The binder covered a largely hydrophobic surface of a KilA-N DNA-binding domain-containing protein from candidate-phyla bacteria, where helices and short strands meet beside an N-terminal loop.

Target sequence: MQKSPVPTELIEEMIYLLRGRKVLLDFDLAVLYGVPTSRLNEQVKRNIERFPEDFLFRLTQEEHLHLISQNAISKHGGRRKLPYAFTEQGVAMLFIVTLN

The starting design was a 73-residue minibinder with two helices: DDDDEDEDLELFAYIVQAEIEFHRLLKKLHEREKDGDDDDDDEEDEEETRKIDEEIKEAEKKFMDILDELKRR

Modelled complex:
């Protein structure tokens, strides 16, 4: 898409509350950033020590099914791994590791 | 405590917007660096590259300030 910046309201609609924290899912971030999800996950893997559980965690199957059942997410495809969820700190750290 | 939830959501969205813009600027910069040898009119490309680089640096600064606020909380 060649539109202007993404509206804040659209981003806010992608934010879920999991484990008492606001999070964004890796595939939604990938769409917003215009990169493949695998590229985000590569940055995390290379810098995994910088992503404690307060920054990033993988959804449980129960959490994933819960979001699907509420029509919060409806993505289909070859899912081999459950999505990562990034907190505010996780998104900020993702930026830092992407700088270089 | 309910009031803080709305402000935190807004902050989260601003962080994501800054990263969206950062990724866009990175893509522009990366494409221009790869084309640095083939164009005859380097002056215009270099000026636009300089503008993009400045925007990236401003985004970094703003983002570092946001990160400091998040770490304090």
């Amino acid at each position: 898409m060649q539109k202007s910046p993404v509206p804040t309201e659209l981003i806010e609609e992608m934010i879920y509350l999991l484990r008492g924290r606001k999070v964004l899912l890796d595939f939604d971030l990938a769409v917003l950033y215009g990169v493949p999800t695998s590229r985000l996950n590569e940055q995390v893997k290379r810098n995994i020590e910088r992503f404690p559980e307060d920054f990033l965690f993988r959804l449980t199957q129960e959490e994933h099914l819960h979001l699907i059942s509420q029509n919060a997410i409806s993505k289909h495809g070859g899912r081999r791994k459950l999505p990562y969820a990034f907190t505010e700190q996780g998104v900020a750290m993702l930026f830092i590791v992407t700088l270089n | 405590d309910d009031d803080d939830e709305d402000e935190d959501l807004e902050l989260f969205a601003y962080i994501v917007q800054a990263e969206i813009e950062f990724h866009r600027l990175l893509k522009k910069l990366h494409e221009r660096e790869k084309d640095g040898d083939d164009d005859d009119d380097d002056e215009e490309d270099e000026e636009e590259t300089r503008k993009i680089d400045e925007e990236i640096k401003e985004a970094e600064k703003k983002f570092m300030d946001i990160l400091d606020e998040l770490k304090r909380r």

Its first helix ran from the target's Lys22 and Glu88, past Val91, to Tyr33, while its second covered the target's Ala92, Phe95, Ile96 and Leu99. All structures and effects described here are a model's predictions, plausible but never measured. Each variant was compared with its parent, the best design up to that point, and edits always name binder positions.

## Variant 1: Y14Q, Q17R, H23Y

In the first helix, Tyr14 had no stable contact, Gln17 hydrogen-bonded to the backbone of target Val6 and touched Ile11, and His23 lay against target Tyr33. The variant was less likely to bind, by the model, and was dropped. It could not be placed reliably on the target, so the cause remained unclear.

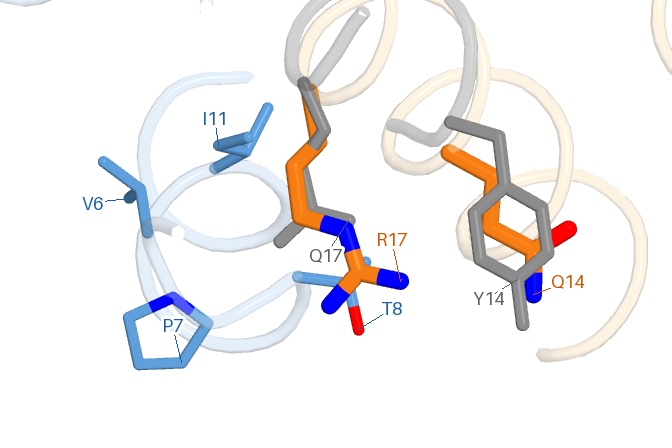
Q17R and Y14Q near target Val6, Pro7, Thr8 and Ile11, with old side chains gray, new ones orange and target residues blue. In every panel, a dashed line is a polar contact in that particular model; only those that persist from model to model count as bonds in the text.

## Variant 2: L9Y, A18E, F22W

Binder Leu9 rested on target Glu12, Ile15 and Lys22, binder Ala18 had no regular partner, and binder Phe22 met target Phe95 and Leu99. Predicted binding tightened, and this variant became the parent. Tyr9 kept the leucine's partners, Glu18 stayed free, and Trp22 retained target Phe95. The larger aromatic side chains may have covered the surface better, though no edit was tested alone.

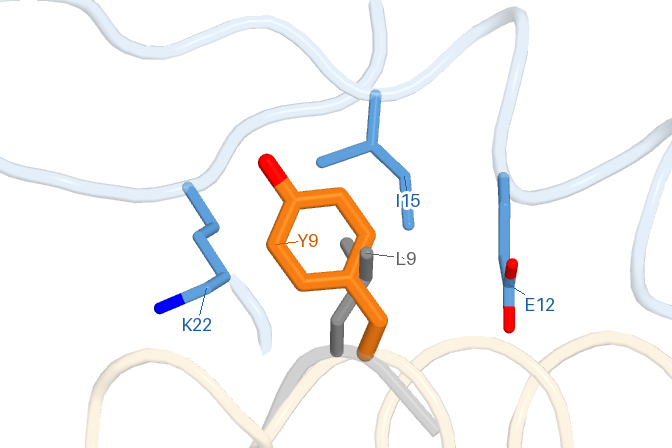
L9Y beside target Glu12, Ile15 and Lys22.

## Variant 3: D6S, Q17T, H23L

Asp6 lay off the interface, Gln17 bonded to target Val6, and His23 now touched target Tyr33 and Phe95. The variant was predicted to bind more weakly and was discarded. Ser6 remained free and Leu23 kept the histidine's partners, but Thr17 only grazed target Thr8 and Ile11. Threonine may have been too short, or leucine a poor substitute for a polar ring.

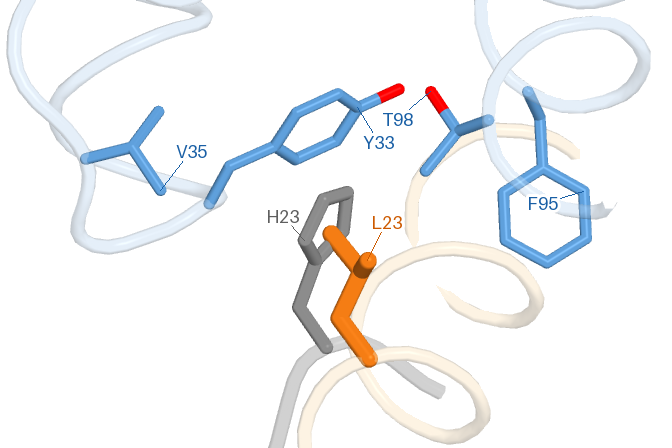
H23L with target Tyr33, Val35, Phe95 and Thr98.

## Variant 4: K28D

Lys28, in the binder's first helix, had no lasting target contact. Reversing its charge left predicted binding about the same, and the parent stayed. Asp28 found no partner either, which probably explains the indifference.

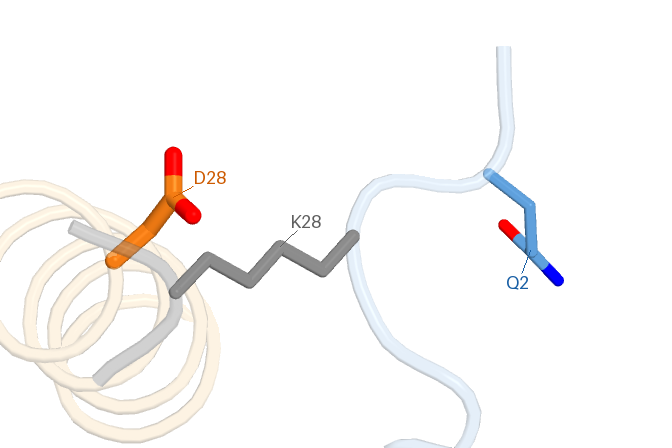
K28D with target Gln2.

## Variant 5: F12Y, E19H, E21G

Binder Phe12 sat in a pocket formed by target Ile15, Lys22, Val23, Leu24, Thr87, Glu88 and Val91. Glu19 hydrogen-bonded to target Tyr33 and touched Phe95, while Glu21 leaned on target Lys3. By the model, binding became less likely, so the parent was kept.

Tyr12 added hydrogen bonds to the target backbone at Leu24, Phe86 and Thr87, His19 kept the Tyr33 bond, and Gly21 lost contact. Burying a hydroxyl can cost as much as its new bonds repay, and glycine may have destabilized the helix.

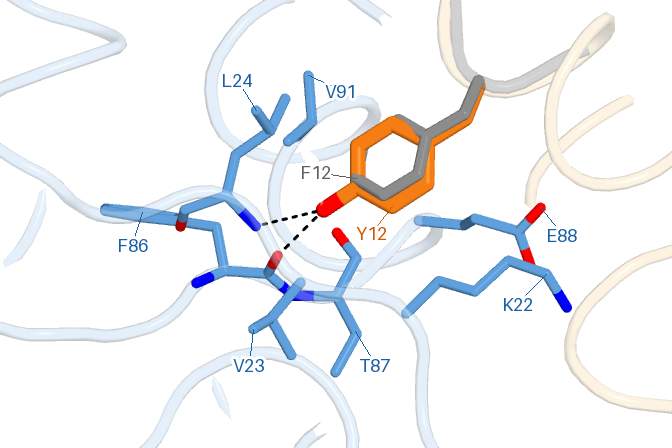
F12Y among target Lys22, Leu24, Phe86, Thr87 and Val91.

## Variant 6: F12Y, W22Q, K71F

Phe12 filled its pocket, Trp22 covered target Phe95, and Lys71 on the second helix brushed target Gln89. This variant was far less likely to bind, by the model, and was set aside. No dependable pose emerged, although losing the aromatic cover over Phe95 was one plausible cause.

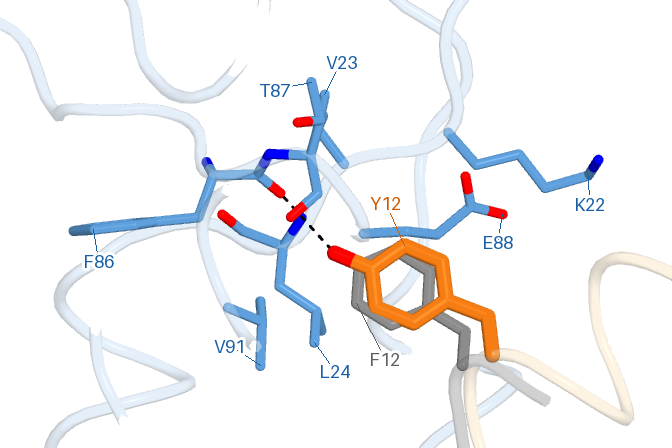
F12Y with target Lys22, Val23, Leu24, Glu88 and Val91.

## Variant 7: V16A, I20L, E60V

Val16 touched target Ile11, and Ile20 met target Val6, Leu32 and Tyr33. On the second helix, Glu60 lay against target Leu99 and hydrogen-bonded to Asn100. Much weaker binding was predicted, and the edits were dropped. The binder's placement became uncertain, so reduced packing at position 16 and loss of the glutamate's bond were only possible explanations.

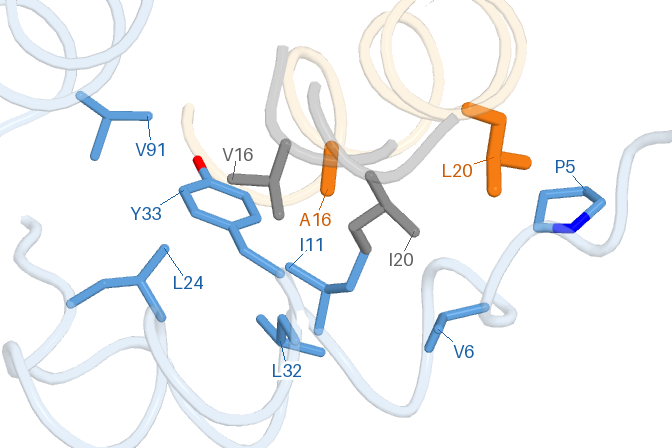
I20L and V16A, laid onto the parent's pose, near target Val6, Ile11, Leu32 and Tyr33.

## Variant 8: Y9W, F12D, E21D

Tyr9 lay over target Glu12, Ile15 and Lys22, binder Phe12 occupied the pocket, and Glu21 touched target Lys3. The model made this variant far less likely to bind, and the parent stood. There was no trustworthy pose, but aspartate would probably fare badly in a greasy pocket beside the target's negative Glu88.

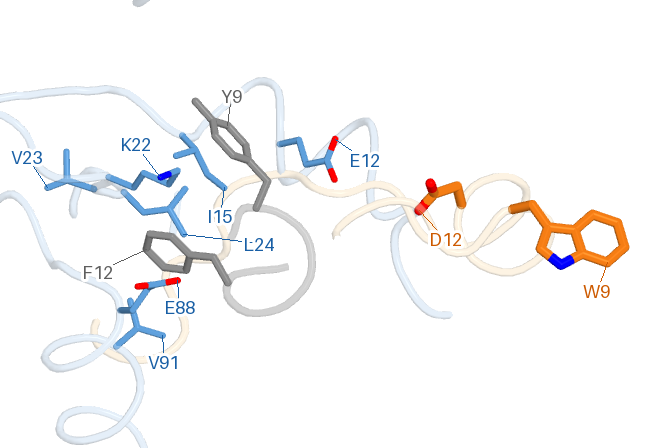
F12D and Y9W, laid onto the parent's pose, near target Glu12, Ile15, Lys22, Glu88 and Val91.

## Variant 9: Q17K, E19T, I20A, M64F

Gln17 and Glu19 hydrogen-bonded to target Val6 and Tyr33, respectively. Ile20 touched target Val6, Leu32 and Tyr33, and Met64 on the second helix met target Ile96. The variant was predicted to bind more tightly, and all four edits were carried forward.

Lys17 traded the backbone bond for contact with target Thr8, Thr19 preserved the Tyr33 bond, Ala20 still met target Leu32 and Tyr33, and Phe64 reached target Leu99. Binder Val16 also gained target Leu24 and Val91, suggesting that smaller residues at 19 and 20 let the helix settle better.

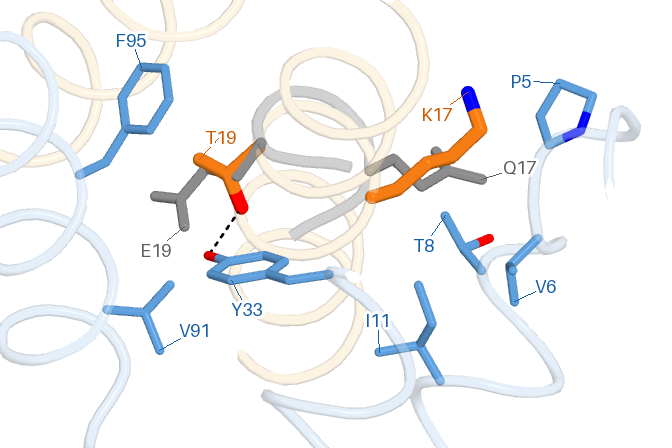
E19T and Q17K with target Val6, Thr8, Tyr33 and Phe95.

## Variant 10: I15L

The binder's Ile15 only skimmed target Glu88 and Val91. With leucine there, the design was more likely to bind, by the model, and became the parent. Leu15 rested against Val91, which binder Val16 gave up, and binder Tyr14 reached target Thr8. Leucine branches farther from the backbone and favors helices more than isoleucine does, and either property could have helped.

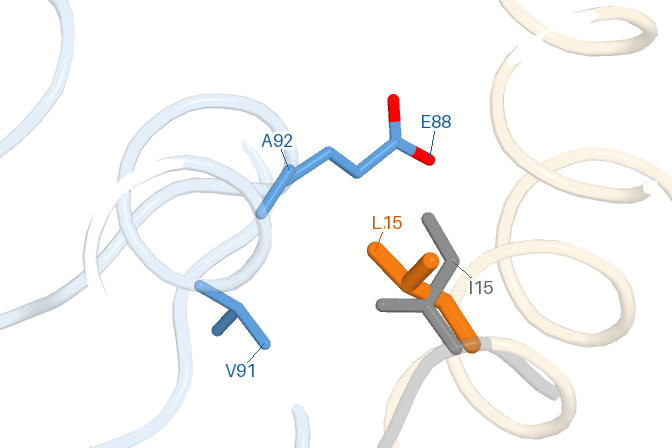
I15L beside target Glu88, Val91 and Ala92.

## Variant 11: E10W, F12Y, V16I

Glu10 sat near the like charge of target Glu12, binder Phe12 held the pocket, and Val16 touched target Ile11 and Leu24. Predicted binding weakened, so the parent remained. Trp10 hardly reached the target, Tyr12 again bonded to its backbone, and Ile16 added target Leu29 and Val91. These gains did not explain the decline, though every variant carrying Tyr12 had fared worse, hinting that the hydroxyl was unwelcome.

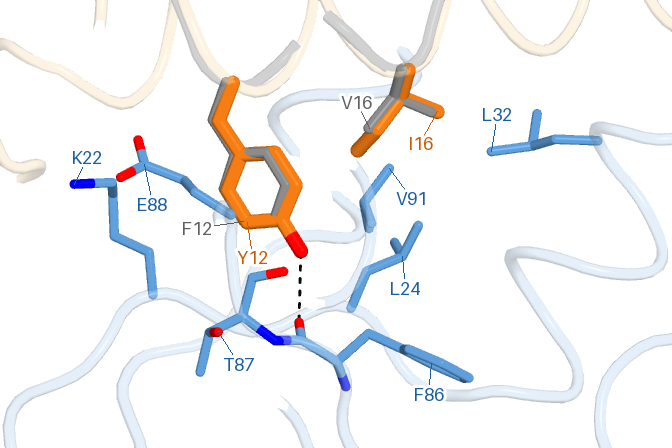
F12Y and V16I among target Leu24, Leu32, Phe86, Thr87 and Val91.

## Variant 12: F63W

Phe63, on the second helix, nestled against target Ala92, Phe95 and Ile96. This single edit was predicted to weaken binding greatly and was rejected. Trp63 lost Ile96, and the first helix lost its hydrogen bonds to target Tyr33 and Gly34. The bulkier ring probably did not fit and shifted the binder.

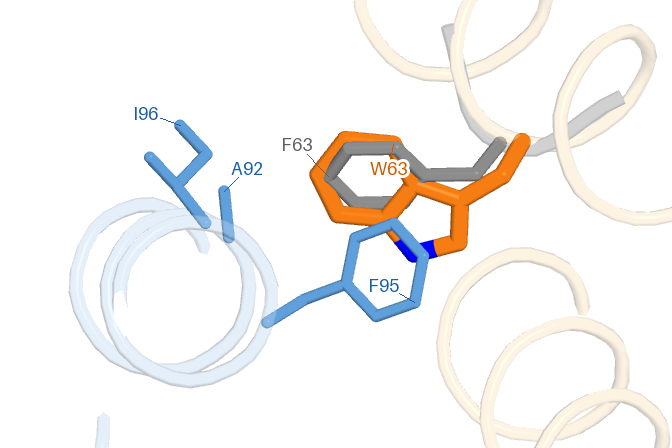
F63W against target Ala92, Phe95 and Ile96.

## Variant 13: V16L

Binder Val16 contacted target Ile11 and Leu24. By the model, the variant was about as likely to bind as the parent, which was retained. Leu16 additionally reached target Ile15, Leu32 and Val91, so there was apparently room for it, but the extra contact brought no clear benefit.

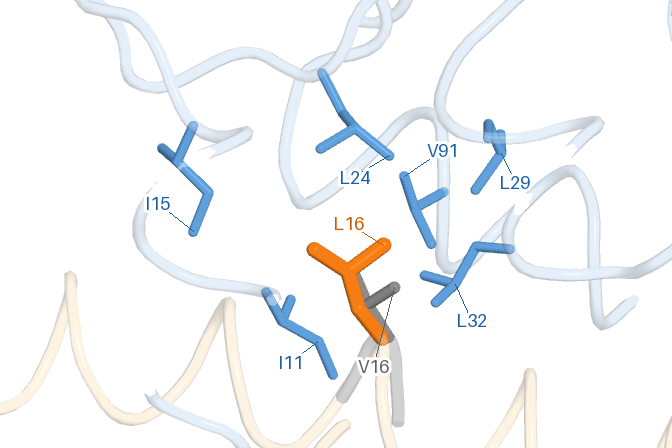
V16L among target Ile11, Ile15, Leu24, Leu32 and Val91.

## Variant 14: D37A

Asp37 lay in the loop between the binder's helices, clear of the target. Predicted affinity was essentially unchanged, and the edit was not kept. Ala37 also touched nothing on the target and was presumably too distant to matter.

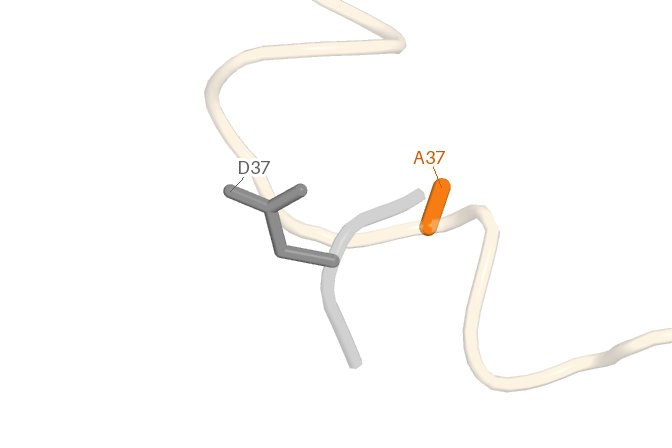
D37A, with the parent laid onto the new pose and no target residue near enough to draw.

## Variant 15: D8R, A13V, K51R

Asp8 lay against target Lys22, Ala13 touched target Ile11 and Glu12, and the second helix's Lys51 had no stable partner. Tighter binding was predicted, making this the parent.

Arg8 formed a salt bridge with target Glu88, Val13 added target Thr8, and Arg51 stayed free. Binder Lys17 also gained a backbone hydrogen bond to target Val6. The charge pairing and fuller packing were the likely contributors, although their effects were not separated.

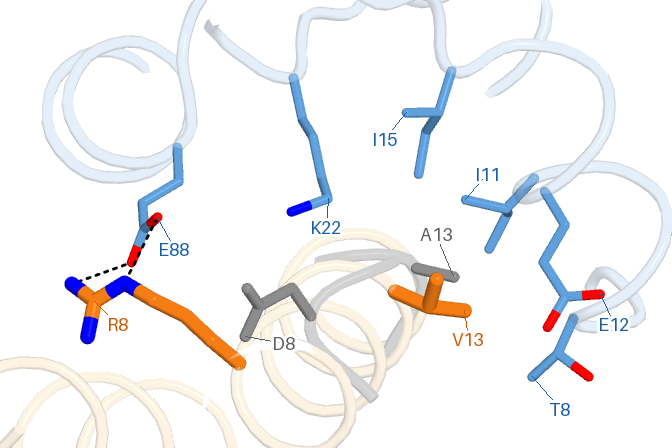
A13V and D8R with target Thr8, Ile11, Glu12, Lys22 and Glu88.

## Variant 16: E7K, R24H, K28D

Binder Glu7 and Lys28 had no regular partners, whereas Arg24 stretched along the target's loop from Gln2 to Pro5, bonding to the Lys3 backbone. Binding became far less likely, by the model, and the parent stayed. His24 left that loop for the backbone of target Leu32, while Lys7 and Asp28 remained free. Since K28D alone had been neutral earlier, losing the arginine's reach was the likeliest cause, though E7K could not be excluded.

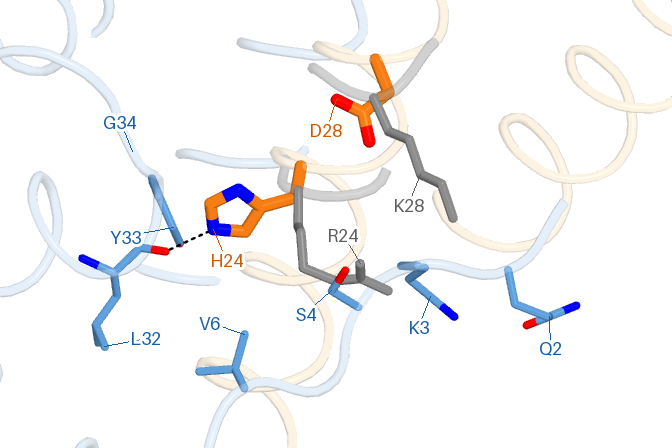
R24H and K28D near target Gln2, Lys3, Ser4 and Leu32.

## The resulting design

Variant 15 was the best overall and was predicted to bind far more tightly than the start. It carried D8R, L9Y, A13V, I15L, Q17K, A18E, E19T, I20A, F22W, K51R and M64F.

Final sequence: DDDDEDERYELFVYLVKETAEWHRLLKKLHEREKDGDDDDDDEEDEEETRRIDEEIKEAEKKFFDILDELKRR

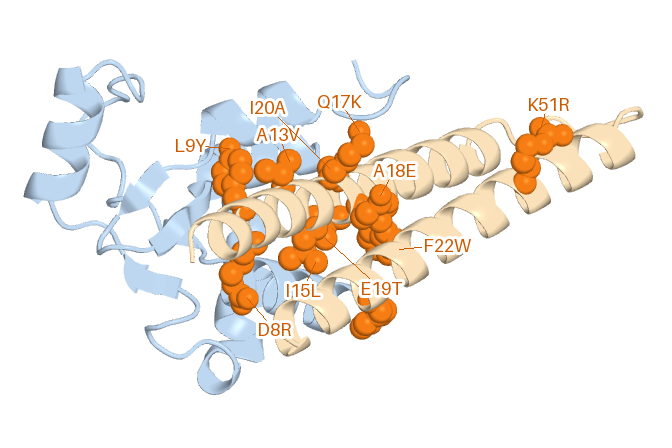
The final complex, with the target pale blue, the binder pale orange and side chains changed from the start as orange spheres.

## What the predictions favored

The predictions favored an aromatic core on the binder: Phe12 in the pocket by target Leu24 and Val91, and Trp22 and Phe63 around target Phe95. Leucine was preferred at binder position 15, the only gain traced to a single edit, while valine or leucine served at 16. Favored combinations included Tyr9, Val13, Phe64 and the small Thr19 and Ala20 facing target Tyr33. At the rim, they held long basic side chains: Arg8 for target Glu88, and Lys17 and Arg24 for the target's N-terminal loop.

The clearest thing to avoid was tryptophan at 63. Combined edits also argued against tyrosine or aspartate at 12 and against replacing His23 or Arg24. Neither extra contacts nor isolated edits away from the interface were enough in themselves to improve predicted binding.